Side-chain requirements of a minibinder for an AsnC family regulator

The binder covers a surface where helix, strand and loop meet on an AsnC family transcriptional regulator from Oscillospiraceae, represented here by what may be a single domain. Nonpolar side chains form a patch on this surface, bordered by charged and polar loops. The 84-residue minibinder lies against it with its first and third helices.

Target sequence: MEQLLKILENNARLPVEDIAAMLGKSPAEVSAMMDLARAQGLIKGYKTLVDWEKAGVDRVEAVIELHVSPKKSRGFDEIANTIASFDEVESVLLMSGGYDLQLVIKGKTFQEIALFVAKRLSPLDDVLSTATHFVLRTYKREGKLYQMDEIDERELL

Starting binder: GGRRRRRRRRSRRRRRRMLIKALRELMDILSKKGDSNDAEFAALELQALNILEQLEEIDDEDEEMKLMIPASKVISKLIEALAQ

Folding the sequences together gives this model.
Amino acid sequence: MEQLLKILENNARLPVEDIAAMLGKSPAEVSAMMDLARAQGLIKGYKTLVDWEKAGVDRVEAVIELHVSPKKSRGFDEIANTIASFDEVESVLLMSGGYDLQLVIKGKTFQEIALFVAKRLSPLDDVLSTATHFVLRTYKREGKLYQMDEIDERELL
Amino acid sequence: GGRRRRRRRRSRRRRRRMLIKALRELMDILSKKGDSNDAEFAALELQALNILEQLEEIDDEDEEMKLMIPASKVISKLIEALAQ
């Protein structure tokens, strides 16, 4: 199972026959293992990494730092799950550092993100403060390089 | 290299327009709010107007990136003001 999950994490688009050869198993066994892994929640889903900038599609991402008012330990899970329910939110992480939650938010424009923060996020009862940090350039995401073919070594003086 | 520079130039022009639009729209929203932060808003407005002037004139990729950082910081400060 662990070996299957590592293969899929690296490339979920491999044909089942290729995965089966790598594992020394039949395609039927691999398909059953994948079904079981999804049913058990070991596989949360599949996602394509897209370079929207190269695609010429307007997309803005922001990393948001939140301070929240915990109702003791229970306060973090409740507010984190509420925030996670918003479609604009790509990620919610509980942090060990100088702020409580890290969000990743997406929108078509900076204004959409601004209005989401001001009208949907900041007014939540448990949210004490927000700090918004826009992603200006993506270099590497999920182990994949985004800017490698745009970097010219002569520009590095 | 030259074909990659042409594609980056189109993408930069789109991102520049998005930054210009965001700065103008957020300043307009805050100016209509009429709250007690007029002095801080005036300082942010001056910073935004200076950045807008430079963004409209600049043609160099490296100079554009240097302006995108302070522009994004002004937008972040405008968001904090709007969230109050």
């Amino acid at each position: 199972m662990e070996q299957l999950l590592k293969i899929l994490e690296n490339n979920a688009r491999l044909p089942v026959e290729d995965i089966a050869a790598m594992l020394g198993k039949s395609p039927a066994e691999v398909s059953a293992m994948m079904d079981l892994a999804r049913a058990q929640g070991l596989i949360k889903g599949y996602k394509t990494l897209v370079d929207w900038e190269k695609a010429g599609v307007d997309r803005v991402e922001a990393v948001i730092e939140l301070h929240v008012s915990p109702k003791k330990s229970r306060g973090f899970d409740e507010i984190a799950n509420t925030i996670a329910s918003f479609d604009e939110v790509e990620s919610v992480l509980l942090m060990s550092g100088g702020y409580d939650l890290q969000l990743v938010i997406k929108g078509k424009t900076f204004q959409e993100i601004a209005l989401f923060v001001a009208k949907r996020l900041s007014p939540l009862d448990d949210v004490l403060s927000t700090a918004t940090h826009f992603v200006l350039r993506t270099y590497k995401r999920e182990g994949k390089l985004y800017q490698m073919d745009e970097i010219d070594e002569r520009e590095l003086l | 290299g030259g074909r990659r520079r042409r594609r980056r130039r189109r993408s930069r022009r789109r991102r520049r327009r998005m930054l210009i639009k965001a700065l103008r729209e957020l300043m307009d929203i805050l100016s209509k709010k009429g709250d007690s932060n007029d002095a801080e808003f005036a300082a942010l407005e001056l910073q935004a107007l200076n950045i807008l002037e430079q963004l409209e004139e600049i043609d160099d990729e490296d100079e554009e990136m240097k302006l995108m950082i302070p522009a994004s910081k002004v937008i972040s400060k405008l968001i904090e003001a709007l969230a109050q």

Nothing here is measured in a laboratory: all structures and outcomes are computed. Each candidate is made from, and compared with, the best design so far, called the baseline.

(1) Met65→Ala with Glu80→Arg seems to diminish predicted affinity. In the baseline, binder Met65 only grazes target Arg137, and Glu80 lies at the fringe of the target strand from Thr130 to Thr132. The candidate cannot be placed reliably on the target, which such marginal contacts do not explain. The starting design remains the baseline.

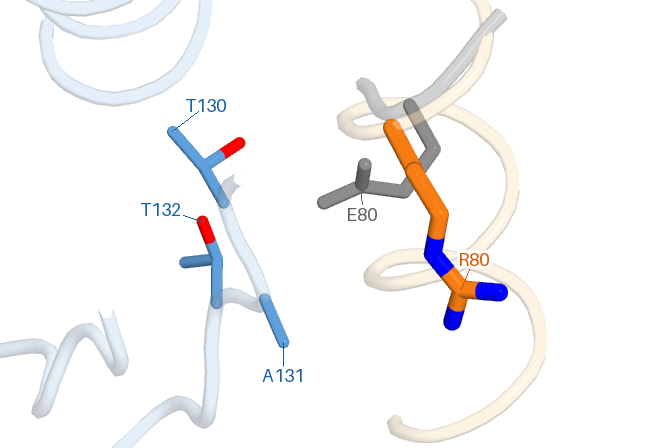
Glu80→Arg beside target Thr130, Ala131 and Thr132, with the old side chain gray, the new one orange and target residues blue. Only one of the repeated predictions is pictured each time, with dashes for its possible hydrogen bonds; some don't hold up in repeat predictions, and the text doesn't count them.

(2) Applied to this binder, Arg8→Gln with Arg15→Met is predicted to benefit binding. Position 8 gives up its packing against target Glu150, while position 15 exchanges a salt bridge to target Glu53 for contact with target Phe110. A flexible, nonpolar methionine plausibly suits that aromatic ring, although its effect is not isolated. Both edits enter the baseline.

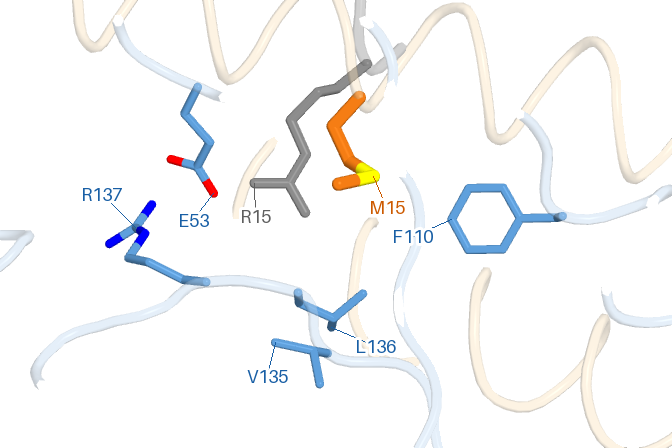
Arg15→Met with target Glu53, Phe110 and Leu136.

(3) When Arg12→Gln is introduced, the modelled complex is tighter. The binder's arginine sits close to target Arg137, whereas the neutral glutamine hydrogen-bonds to it. Replacing likely repulsion with a polar partnership appears to outweigh the loss of packing between binder Ser72 and target Leu136. The edit is kept.

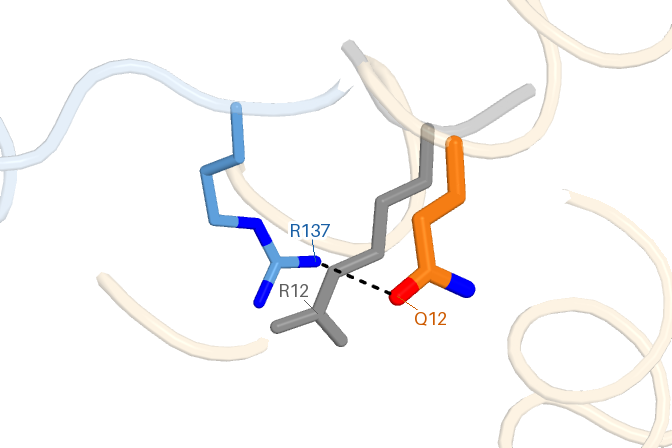
Arg12→Gln beside target Arg137.

(4) Arg3→Gly, Asp59→Glu and Ser72→Ala together seem to leave predicted affinity intact. Binder positions 3 and 59 have no lasting target contact before or after. Ala72 retains the serine's contact with target Phe134 and adds Leu136, without a net gain in this combination. The baseline stands.

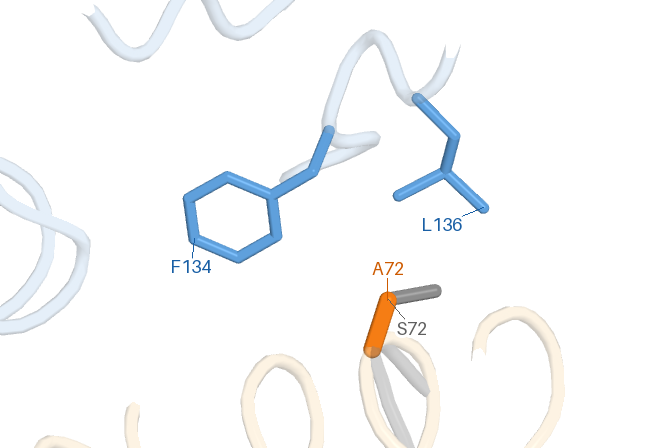
Ser72→Ala with target Phe134 and Leu136.

(5) Glu25→Ala is predicted to be neutral for binding. The binder's glutamate rests against target Gln111 and hydrogen-bonds to it, and alanine does neither. That bond therefore seems dispensable, perhaps because water can satisfy the same groups. Glu25 stays.

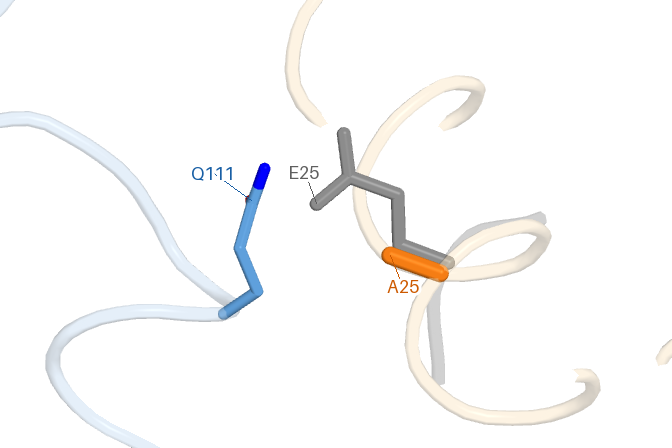
Glu25→Ala beside target Gln111.

(6) With Arg7→Gln, Ala22→Gly and Ser72→Ala, the computed complex is tighter. Gln7 preserves packing against target Lys54 while removing a nearby like charge. Gly22 largely withdraws from target Phe110, and Ala72 again spans target Phe134 and Leu136. Elsewhere, binder Ser11 shifts its hydrogen bond to the backbone of target Glu53, and Ile29 reaches target Gln111 as Glu25 loses its bond there. Charge relief is a plausible cause, but no edit is tested alone. All three are carried forward.

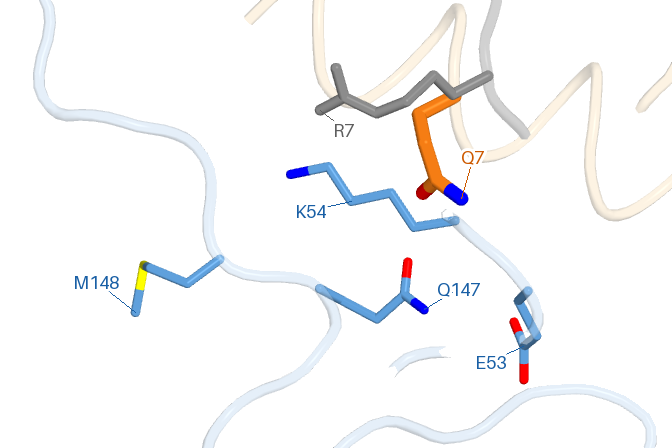
Arg7→Gln with target Glu53, Lys54 and Gln147.

(7) Ser11→Asn with Leu19→Lys seems to diminish predicted affinity sharply. Binder Leu19 lies against target Phe110. Lysine keeps that contact and reaches further across the target, forming a salt bridge with Glu53 and a hydrogen bond to the Leu136 backbone. Asn11 bonds to the backbone of target Lys54 instead of Glu53. The binder shifts, and its Gln8 and Gln12 lose their hydrogen bonds to target Gln147 and Arg137. The new polar contacts may thus come at the expense of a better overall fit. Neither edit is kept.

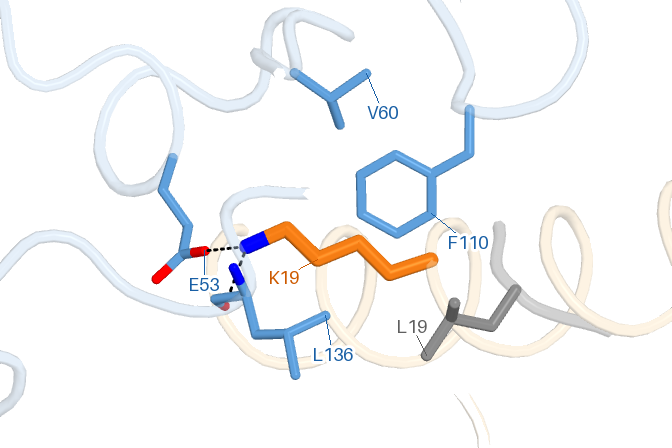
Leu19→Lys among target Glu53, Val60, Phe110 and Leu136.

(8) Arg3→Lys with Gln8→Met is expected to be neutral for binding. Position 3 loses a faint contact with target Asp149. Binder Gln8, which hydrogen-bonds to target Gln147 in the baseline, gives way to a methionine that only brushes Gln147 and Asp149. This peripheral bond appears to contribute little, and the baseline is unchanged.

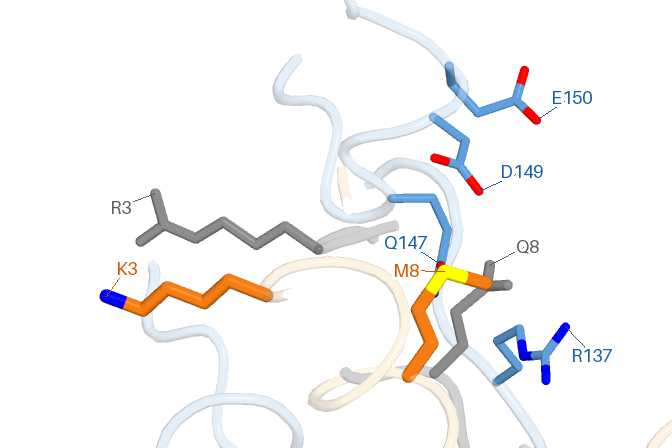
Gln8→Met and Arg3→Lys with target Arg137, Gln147 and Asp149.

(9) When Met18→Tyr, Glu25→Asp, Leu26→Arg and Glu80→Pro are introduced, the modelled complex is much weaker, with no dependable binding arrangement. In the baseline, binder Met18 lies against target Asp58 and Phe110, and Leu26 against target Ala114. Tyrosine may crowd the first site, arginine brings charge to the second, and proline could disrupt the binder's third helix. These possibilities cannot be separated, and all four edits are dropped.

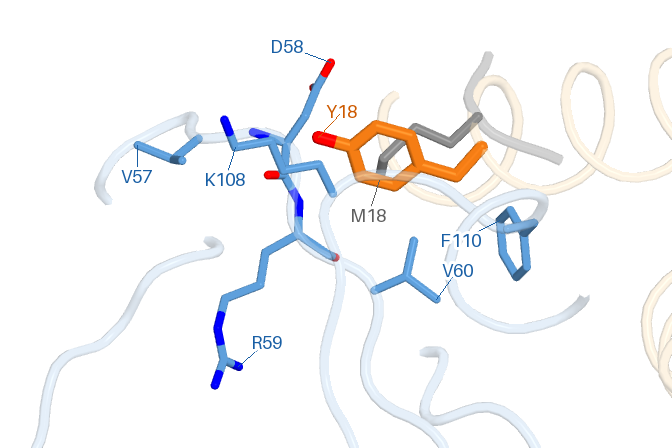
Met18→Tyr, laid onto the baseline's pose, with target Asp58, Val60 and Phe110.

(10) Ala83→Ser seems to leave predicted affinity intact. The binder's alanine rests on target Ala118, whereas serine hydrogen-bonds to target Ser122. Either small side chain appears acceptable at this end of the helix. Ala83 is retained.

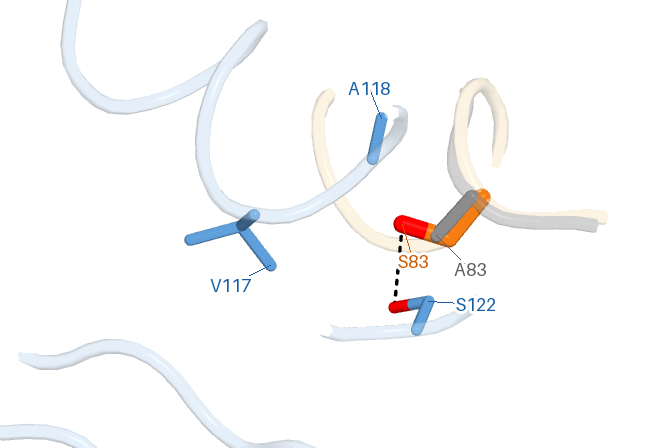
Ala83→Ser with target Val117, Ala118 and Ser122.

(11) Applied together, Leu26→Ile, Ile29→Leu, Ser36→Ala and Ile58→Val are predicted to benefit binding. Ile26 adds target Phe110 and Gln111 to the existing contact with Ala114, and Leu29 extends from target Gln111 to Leu115. The backbone of binder Ala83 also gains a hydrogen bond to target Ser122. Binder loop positions 36 and 58 stay away from the interface, so a closer nonpolar fit at 26 and 29 is the likeliest explanation, though it is not isolated. All four edits join the baseline.

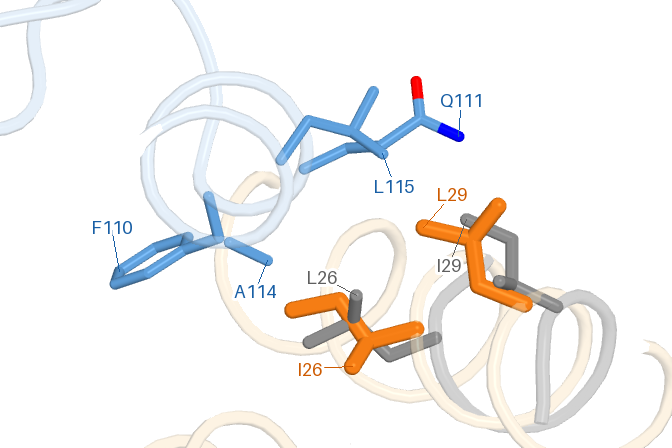
Leu26→Ile and Ile29→Leu against target Phe110, Gln111, Ala114 and Leu115.

(12) With Ala72→Lys, Glu80→Leu and Leu82→Phe, the computed complex is far weaker. Lys72 keeps target Leu136 but loses Phe134, and position 80 still only skims target Thr130. Phe82 spreads from target Ala118 onto Ala114 and Leu115. The binder moves, breaking the hydrogen bonds from its Gln8 to target Gln147 and its Ser11 to the target Glu53 backbone, although other polar contacts form. The larger side chains at 72 and 82 may force this displacement. The baseline stands.

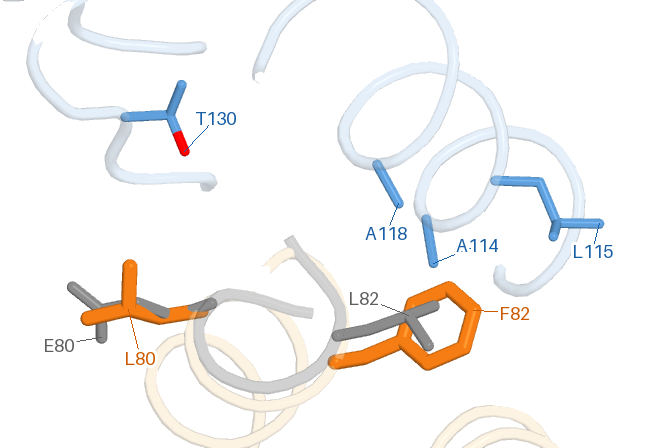
Leu82→Phe and Glu80→Leu with target Ala114, Leu115, Ala118 and Thr130.

(13) Met15→Trp, Glu25→His, Ser76→Phe and Ile79→Tyr seem to diminish predicted affinity greatly. In the baseline, binder Met15 contacts target Phe110 and Leu136, Ser76 bonds to the target Thr132 backbone, and Ile79 sits among target Ala114, Val117 and Phe134. Large rings probably overfill these sites, and phenylalanine lacks the serine's hydroxyl. No credible placement emerges, and the edits are discarded.

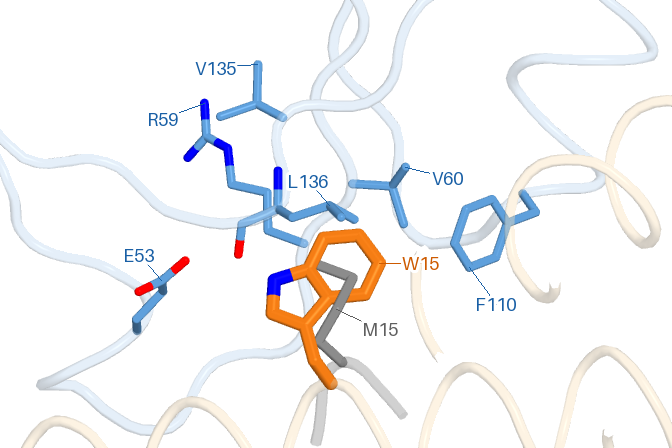
Met15→Trp with target Glu53, Val60, Phe110 and Leu136.

(14) Gly22→Leu, Met68→Ile and Ile79→Leu are predicted to be strongly detrimental to binding, leaving the binder's position unresolved. In the baseline, Gly22 lies just at target Phe110, where alanine also fits but leucine may not. Met68 only grazes target Leu136, while at 79 even an isomer could disturb the fit against target Val117 and Phe134. The cause remains uncertain, and none is kept.

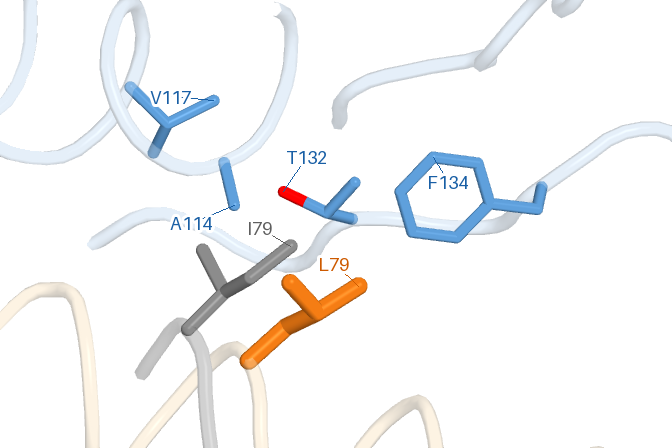
Ile79→Leu with target Ala114, Val117, Thr132 and Phe134.

(15) When Ile69→Phe is introduced, the modelled complex is essentially no different. Both side chains lie against target Leu136. Binder Met65 gains packing with target Arg137 while Ala72 loses Leu136, changes that may offset each other. Ile69 stays.

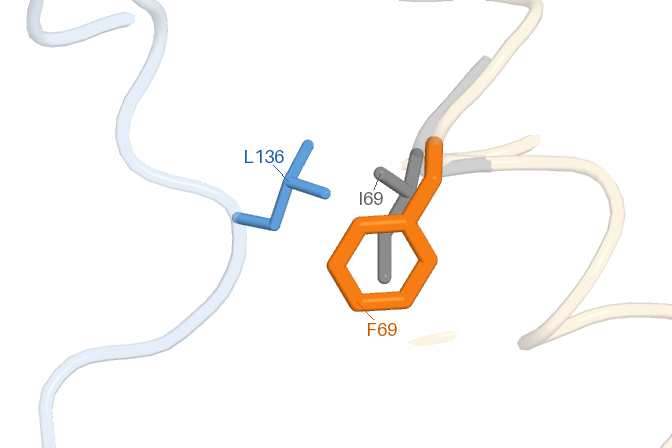
Ile69→Phe beside target Leu136.

(16) Gln7→Glu with Ile69→Gln seems to leave predicted affinity intact. Glu7 still contacts target Lys54 but approaches the like charge of target Glu150, which may cancel any attraction. Gln69 maintains contact with target Leu136, suggesting that this position need not be nonpolar. Binder Met65 again meets target Arg137, while Gln12 loses its bond there. The baseline is retained.

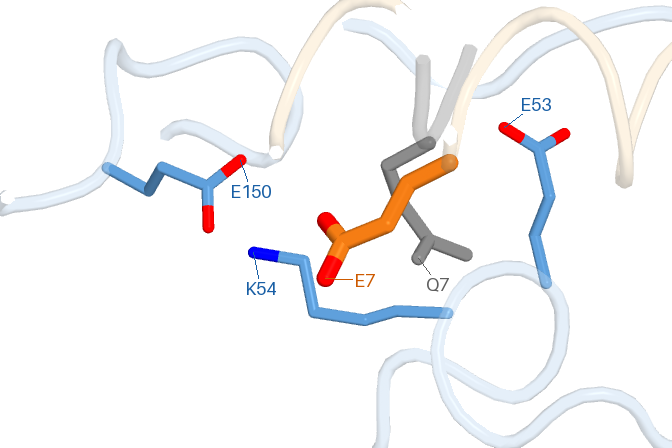
Gln7→Glu with target Glu53, Lys54 and Glu150.

The best design is candidate 11, which is predicted to bind far better than the start and has a confidently modelled interface. It carries Gln7, Gln8, Gln12, Met15, Gly22, Ile26, Leu29, Ala36, Val58 and Ala72.

Final binder: GGRRRRQQRRSQRRMRRMLIKGLREIMDLLSKKGDANDAEFAALELQALNILEQLEEVDDEDEEMKLMIPAAKVISKLIEALAQ

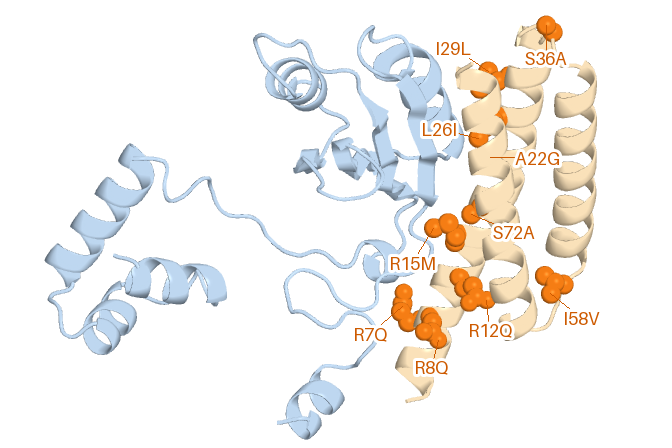
The final complex, with the target pale blue, the binder pale orange and side chains that differ from the start as orange spheres.

The predictions favor a close aliphatic fit over the target's nonpolar patch. Binder Met15, Met18, Leu19 and Ile26 surround target Phe110; Ala72, Ile75 and Ile79 cover Phe134; and Leu29 and Leu82 meet Leu115 and Ala118. Small side chains appear to suit binder positions 22, 72 and 76, with Ser76 bonding to the target's strand backbone. At the rim, the predictions favor neutral glutamine over arginine opposite target Arg137 and, less certainly, Lys54, while binder Arg14 and Arg17 pair with target Asp58. Binder positions 3, 8, 25, 69 and 83 tolerate the substitutions in the neutral candidates. The features to avoid, mostly inferred from combined edits, are like charges facing each other, new charge on the nonpolar patch, added bulk at closely fitted sites and proline within a contacting helix.